# Fitting a nanobody to a DUF1488 protein

The starting design is a 120-residue nanobody with no reliably predicted resting place on its target, a DUF1488 domain-containing protein from Betaproteobacteria. Every structure and binding effect described here is computed, not measured in a laboratory.

Target sequence: MTIAFPSVEAWDANRGVVAFPADDNGKRVHCAISWEALQDNFDGNDVAPLDCFRANRGAIEAKAESFIRHGRSEPDGSILIRSQDGP

Starting nanobody: EVQLAESGGGLVEPGGSLRLSCAASGRIDGISLMGWGRQAPGKQRELVATITKRGAASYVDSVKGRFTISRDNAKNTVYLQMNSLKPEDTAVYYCNAFARESGGHSSVSWGQGTQVTVSS

Predicted starting complex, target first:
Amino acid sequence: MTIAFPSVEAWDANRGVVAFPADDNGKRVHCAISWEALQDNFDGNDVAPLDCFRANRGAIEAKAESFIRHGRSEPDGSILIRSQDGP
Amino acid sequence: EVQLAESGGGLVEPGGSLRLSCAASGRIDGISLMGWGRQAPGKQRELVATITKRGAASYVDSVKGRFTISRDNAKNTVYLQMNSLKPEDTAVYYCNAFARESGGHSSVSWGQGTQVTVSS
């Protein structure tokens, strides 16, 4: 089982998330982390959302990988990391 | 509930400057992030700039070095200083704000927009 994260990310102001893709054995998985999670779990109150994501990319991608491996997806198959999911 | 009111748009020559303002009112104590987006005719709305409560700013690459976002927390107002304006900056500019609600979730609010037109 191979999960990879391309080095791309975007701020989605309509959802208040940083969106980033994953490739799960060649299948695209749409991942996101909320601004609340960045503030609460990644010291994001003093850092713009994209900069906070970039500074914590490894930890955030590892959490997204764990969600993928354990089937913790949204009803549409996407991954959303929320504040209650911890660091 | 957060209400946002934009002002400062207008017509300007290439190379000119404009300063947009966005005043927030209502339930403003939870606002953690404010910003600007823009939508040109026939295009999707795109990010322009964001600023945190403590003043950390971020910009889309196409405006870096030309636009400056700032915020006056006492007035609950965010500003966008736009210098060296180009015709491709022509768009409706929208202010947004993200506020933490009781219950731990956030809401996004958008203003009605202000037109910026850059033409020779």

Residues are numbered sequentially along each chain, without an antibody numbering scheme. Each step mutates the running best and is compared with it.

## The three binding loops

Problem: Does L33E, in CDR1, improve, impair, or maintain predicted binding?

Solution: It likely impairs it. Neither design sits reliably on the target, so contacts cannot say why. Swapping an oily leucine for a charged glutamate may spoil a surface that needs to be buried. L33 stays.

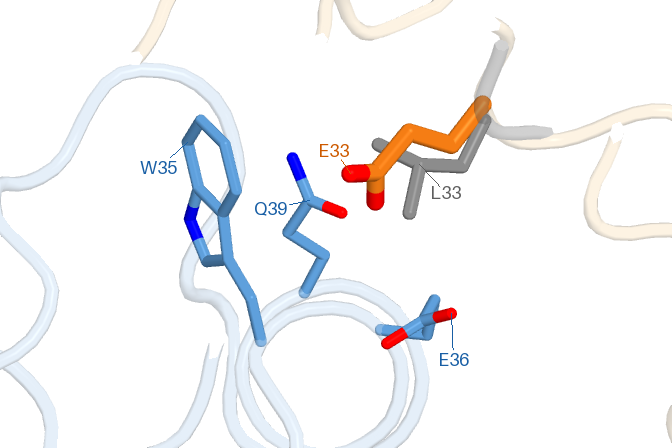
L33E near target W35, E36 and Q39, with the old binder laid onto the new pose, the old side chain gray, the new one orange and target residues blue. These views use one predicted model apiece and draw its polar contacts as dashes; the discussion ignores those that don't recur across predictions.

Problem: Does the R54Q variant, altered in CDR2, retain, exceed, or fall short of the predicted binding of the running best?

Solution: It roughly retains it. Glutamine keeps a long polar side chain but gives up arginine's charge. The nanobody's placement remains uncertain, so this says little about that charge in a settled interface. The arginine is kept.

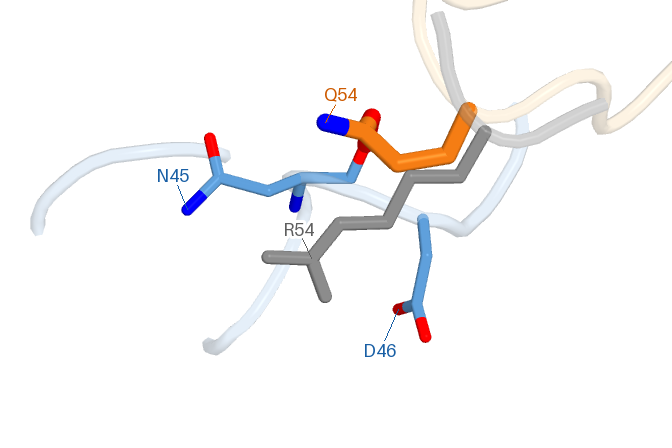
R54Q beside target N45 and D46.

Problem: So if I introduce F98K in CDR3, does predicted binding go down?

Solution: Yes, it drops. A flat, hydrophobic ring gives way to a flexible, charged chain that is generally costly to bury. With no dependable structure for either complex, that explanation is only a guess. F98 stays.

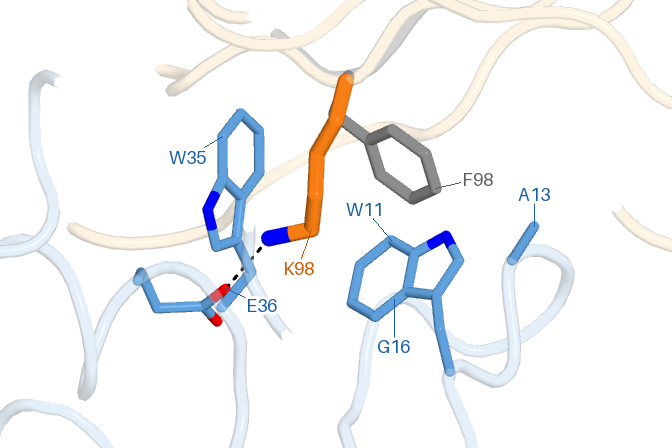
F98K with target W11, A13, G16, W35 and E36.

Problem: If the CDR3 variant S106N were made, would it lose grip on the target?

Solution: No, its grip is predicted to tighten. The nanobody now takes up a well-defined position. N106 rests against target W35, hydrogen bonds to target E36 and Q39, and also makes a backbone hydrogen bond with E36. Asparagine's amide reaches farther than serine's hydroxyl, which plausibly suits the polar side chains on this helix. S106N joins the running best.

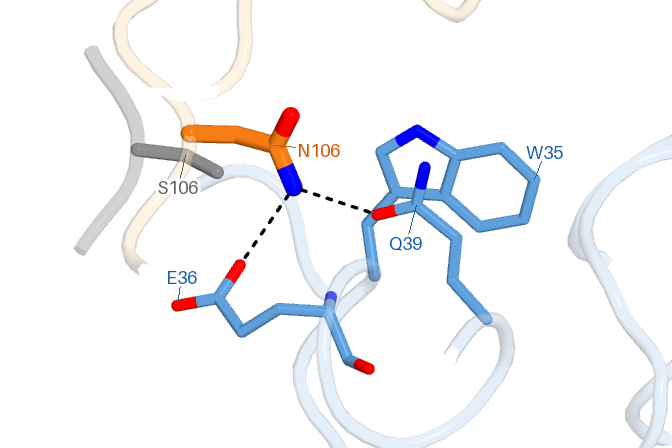
S106N against target W35, E36 and Q39.

Problem: Does F98V, in CDR3, improve, impair, or maintain modelled binding?

Solution: It likely impairs it. F98 lies against target W11, A13, G16 and W35, whereas valine reaches only the tryptophans. Elsewhere, binder A56 gains contact with target V47, but binder T52 leaves target D46 and V47, and binder N106 leaves target W35. Since lysine also fares worse here, position 98 seems to need a broad ring, and F98 stays.

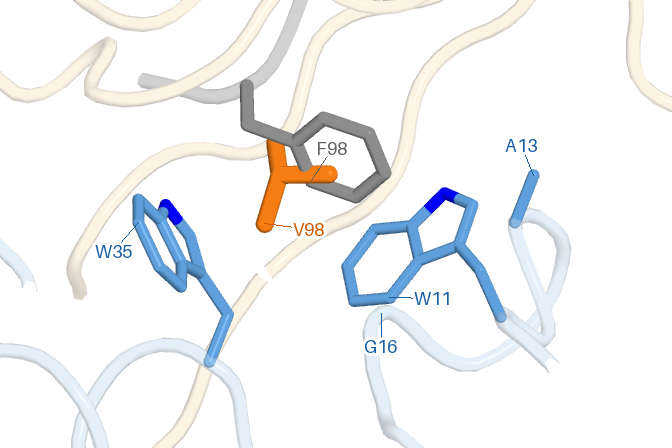
F98V among target W11, A13, G16 and W35.

Problem: With S32H in CDR1 and R54M and S58K in CDR2, does the variant retain, exceed, or fall short of the running best's predicted binding?

Solution: It falls far short. In the running best, S32 hydrogen bonds to target W35 and Q39, binder R54 forms a salt bridge with target D46, and S58 grazes target A48 and D51. The variant can no longer be placed with confidence. Losing those polar links could be responsible, but no single mutation can be blamed, and all three are dropped.

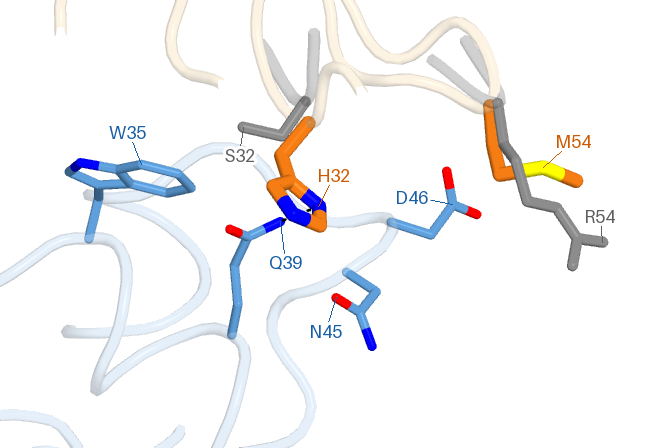
S32H and R54M with target W35, Q39, N45 and D46.

Problem: So if I introduce S58Y in CDR2, does computed binding go down?

Solution: No, it goes up. Where serine only skims target A48 and D51, tyrosine settles against target L50. Its large ring probably covers hydrophobic surface that serine is too short to reach. S58Y is carried forward.

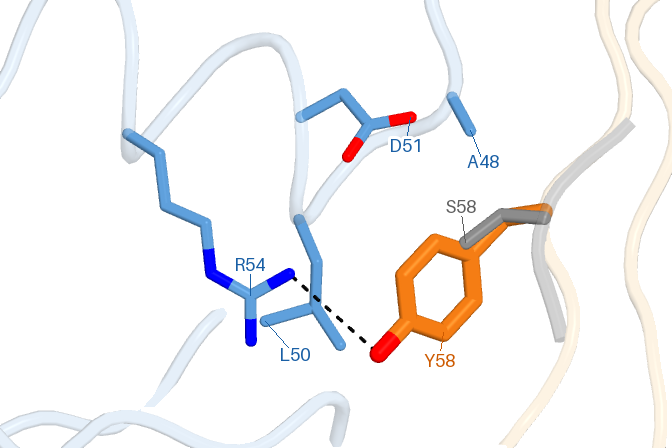
S58Y near the target's A48, L50, D51 and R54.

## Along the target's W35 helix

Problem: If a variant with S32D in CDR1 and F98Y and N106S in CDR3 were made, would it lose grip?

Solution: No, its modelled grip would tighten. D32 keeps the hydrogen bond to target Q39 and now leans on target W35 instead of hydrogen bonding to it. Y98 preserves phenylalanine's packing and adds a hydrogen bond to the backbone of target A13. Back as serine, residue 106 still holds target W35 and E36, though it gives up Q39 and the backbone hydrogen bond.

Meanwhile, binder R100 picks up packing with target W35 and a hydrogen bond to Q39, perhaps covering for the departed asparagine. The credit belongs to the combination, and all three mutations enter the running best.

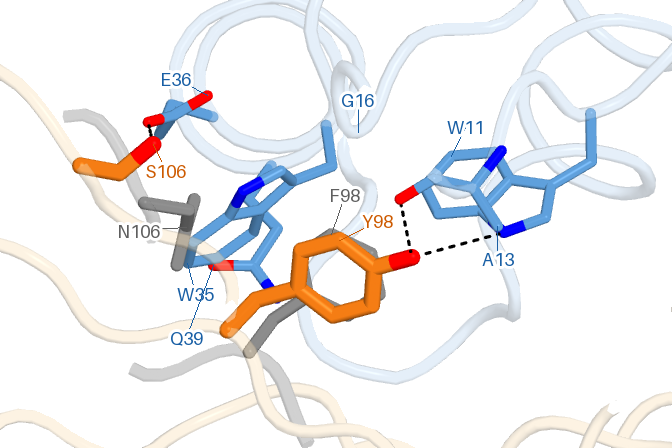
F98Y and N106S with target W11, A13, G16, W35, E36 and Q39.

Problem: Does R100F, in CDR3, improve, impair, or maintain predicted binding?

Solution: It likely impairs it severely. R100 lies along target W35 and E36, hydrogen bonds to Q39 and forms a salt bridge with D40. With phenylalanine, the complex has no dependable arrangement. A ring can offer packing but neither charge nor hydrogen bond donors, which this acidic helix appears to need. R100 stays.

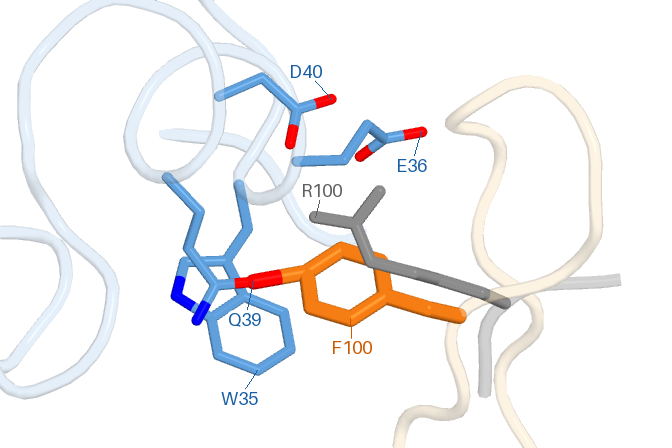
R100F beside target W35, E36, Q39 and D40.

## Target A48, D51 and E36

Problem: Does the CDR2 variant A57K retain, exceed, or fall short of the running best's computed binding?

Solution: It about retains it. Alanine and lysine alike only brush target A48 and D51, and the new charge forms no salt bridge. Binder R54 loses its packing against target D46, with no evident net cost. Position 57 seems peripheral, and the running best keeps alanine.

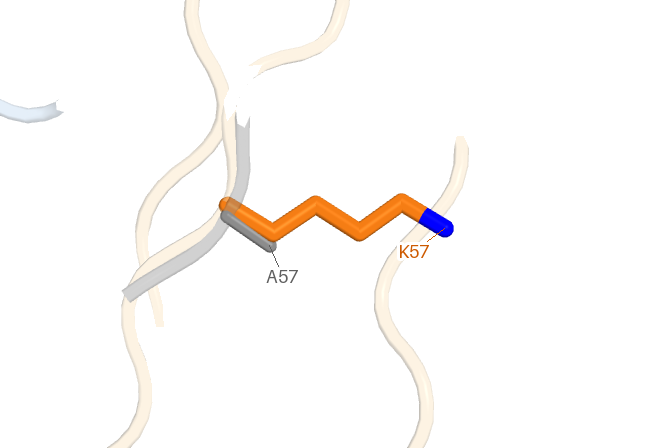
A57K, with no target residue close enough to be drawn.

Problem: So if I introduce H105K in CDR3, does predicted binding go down?

Solution: No, it holds about steady. Either side chain makes only glancing contact with target E36. A positive charge in the general neighborhood of an acid apparently adds little unless the two actually pair. H105 stays.

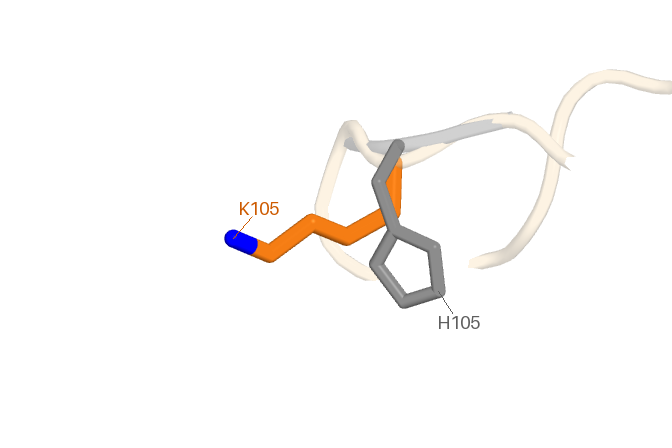
H105K, with no target residue near enough to appear.

## CDR2 and the target's N45 to D51 stretch

Problem: If a variant with D32K in CDR1 and R54N and A56H in CDR2 were made, would it lose grip?

Solution: Yes, its grip is expected to loosen greatly. K32 still touches target W35 but lacks the hydrogen bond to Q39. N54 trades the salt bridge with target D46 for a hydrogen bond and loses target N45. Where A56 nestles against target V47, histidine only skirts that loop.

Binder L33 also leaves target W11. New contacts, from binder R45 to target N14 and from binder T52 to target D46 and V47, do not compensate. The three effects cannot be separated, and none of the mutations is kept.

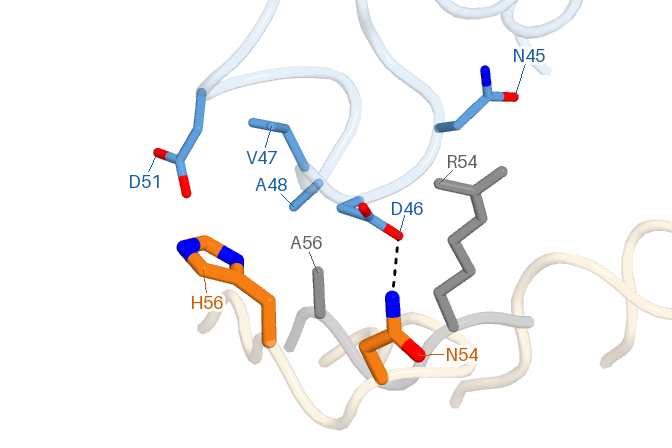
A56H and R54N with target N45, D46, V47, A48 and D51.

Problem: Does T50I, in CDR2, improve, impair, or maintain modelled binding?

Solution: It likely improves it. Threonine hardly reaches target W11 and A48, while isoleucine sits against W11. It keeps threonine's branched shape but is larger and nonpolar, probably a better match for a tryptophan ring. Although binder Y58 loses some contact with target A48, T50I joins the running best.

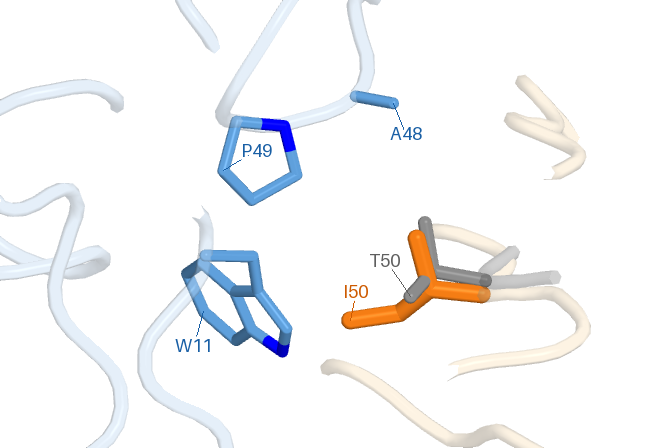
T50I beside target W11, A48 and P49.

Problem: Does the CDR2 variant Y58E retain, exceed, or fall short of the running best's predicted binding?

Solution: It falls short by a wide margin. Glutamate keeps tyrosine's contact with target L50, adds A48 and P49, and hydrogen bonds to the backbone of L50 and D51. However, it also brings a negative charge close to target D51, and that repulsion may outweigh the additions.

The rest of the interface shifts too. Binder D32 and T52 gain contacts with target W35, as binder I50 does with target P49, but binder Y98 and R100 come off W35, and R100 loses target Q39. Y58 stays.

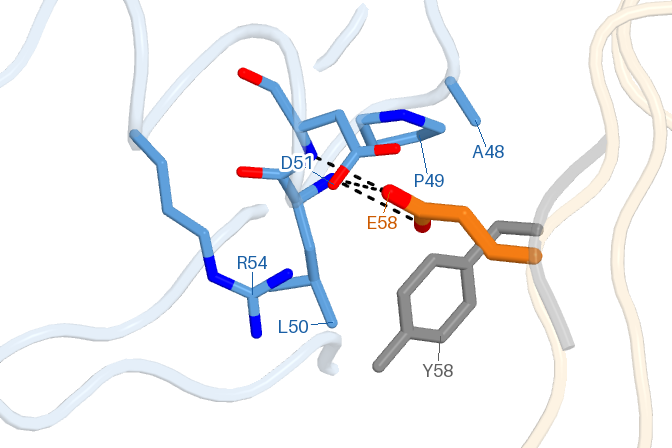
Y58E near the target's A48, P49, L50, D51 and R54.

Problem: So if I introduce A56L in CDR2, does computed binding go down?

Solution: Yes, it drops sharply. Leucine keeps alanine's contact with target V47 and adds D46, while binder R54 loses target N45. These modest changes do not explain so large a fall. Space may be tight here, which would also fit the variant containing A56H. A56 stays.

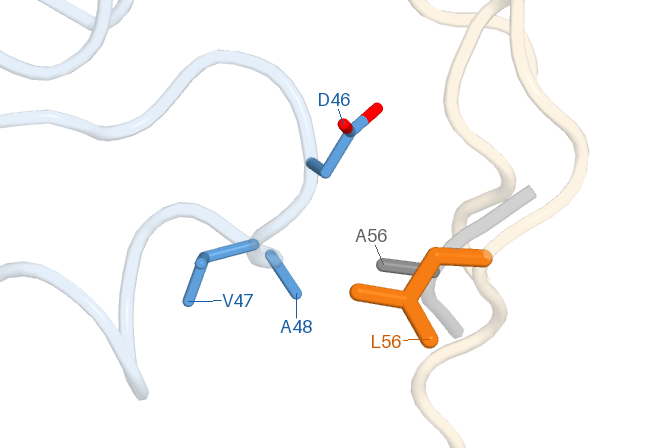
A56L against target D46, V47 and A48.

## The loops facing target W35 and E36

Problem: If the CDR3 variant S106R were made, would it lose grip on the target?

Solution: Yes, its predicted grip would loosen considerably. Serine tucks against target W35 and E36 and hydrogen bonds to E36. Arginine makes no lasting contact, despite the nearby acid. Binder I50 gains target P49 and binder W110 hydrogen bonds to target N14, without making up the loss. The site seems to suit compact polar residues such as serine and asparagine, and S106 stays.

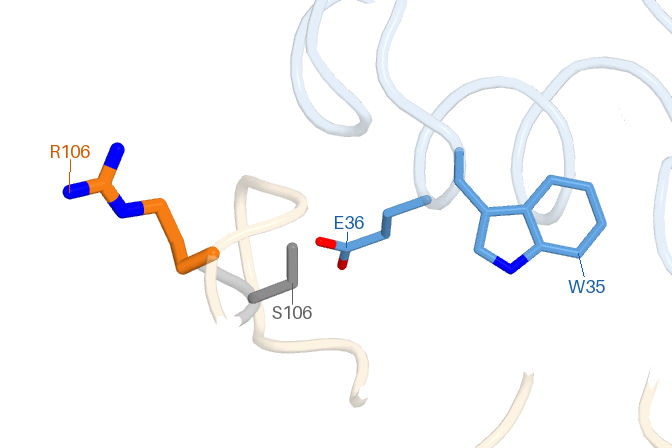
S106R beside target W35 and E36.

Problem: Together, do D32A in CDR1, T52N in CDR2 and S106P in CDR3 improve, impair, or maintain predicted binding?

Solution: They likely impair it heavily. A32 keeps target W35 but loses the hydrogen bond to Q39. P106, which cannot donate a hydrogen bond, only grazes the surface around target W35 and E36. N52 engages more than threonine does, touching target V47 and hydrogen bonding to the backbone of N45. The losses along the helix may dominate, though this step isolates none of them. The running best is unchanged.

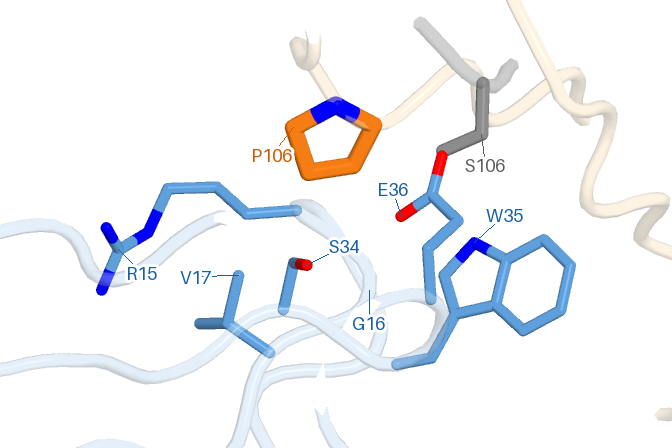
S106P with target R15, G16, V17, S34, W35 and E36.

Problem: Made on the design that now carries T50I, does R100F retain, exceed, or fall short of the running best's modelled binding?

Solution: It falls far short again. Arginine's links to target W35, E36, Q39 and D40 give way to a complex with no trustworthy orientation. The added packing from binder I50 evidently cannot stand in for them, and R100 stays.

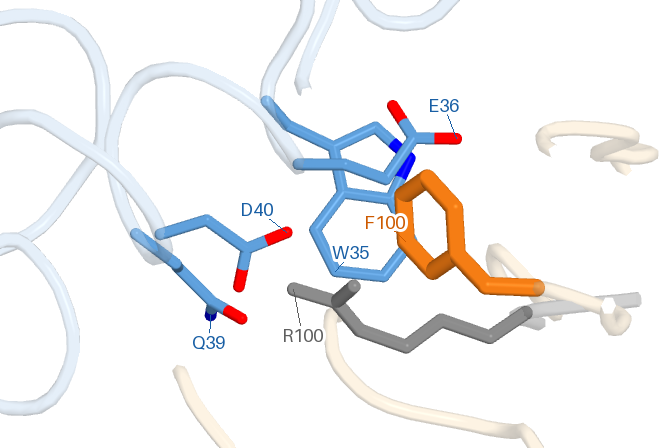
R100F near target W35, E36, Q39 and D40, with the variant laid onto the earlier design's pose.

## The whole interface

The best design overall carries S32D, T50I, S58Y and F98Y, with position 106 back at its original serine. It is predicted to bind far better than the start, through a confidently modelled interface.

Final nanobody: EVQLAESGGGLVEPGGSLRLSCAASGRIDGIDLMGWGRQAPGKQRELVAIITKRGAAYYVDSVKGRFTISRDNAKNTVYLQMNSLKPEDTAVYYCNAYARESGGHSSVSWGQGTQVTVSS

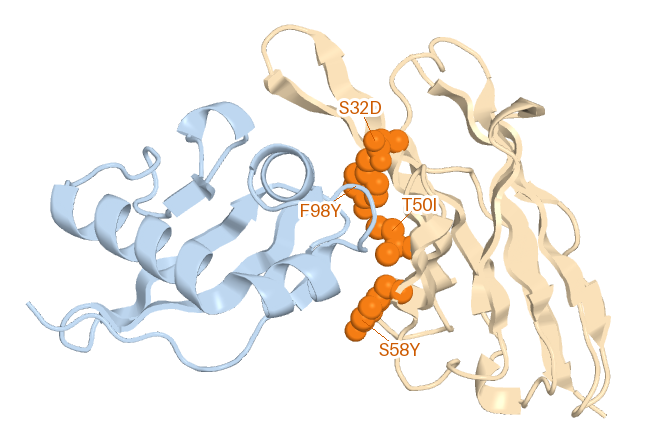
The final complex, with the target pale blue, the binder pale orange and side chains that differ from the start as orange spheres.

The predictions favor a hydrophobic center over target W11 and W35. The binder supplies it with an aromatic ring at 98, supported by L33, I50 and framework L47, while framework W110 covers target A13. In the best design that ring is a tyrosine, which hydrogen bonds to target W11 and the backbone of A13.

Along the target helix bearing E36, Q39 and D40, they favor polar partners: arginine at binder position 100, a compact hydrogen-bonding residue at 106 and, less certainly, aspartate or serine at 32. In CDR2, they favor a small alanine at 56 against target V47 and tyrosine at 58 against target L50. Binder R54 pairs with target D46, though its individual worth is unresolved, and lysine at 57 or 105 makes little difference.

The binder changes to avoid, on these predictions, are an acid at 33 or 58, bulk at 56, a long side chain at 106, and the loss of either the ring at 98 or the arginine at 100.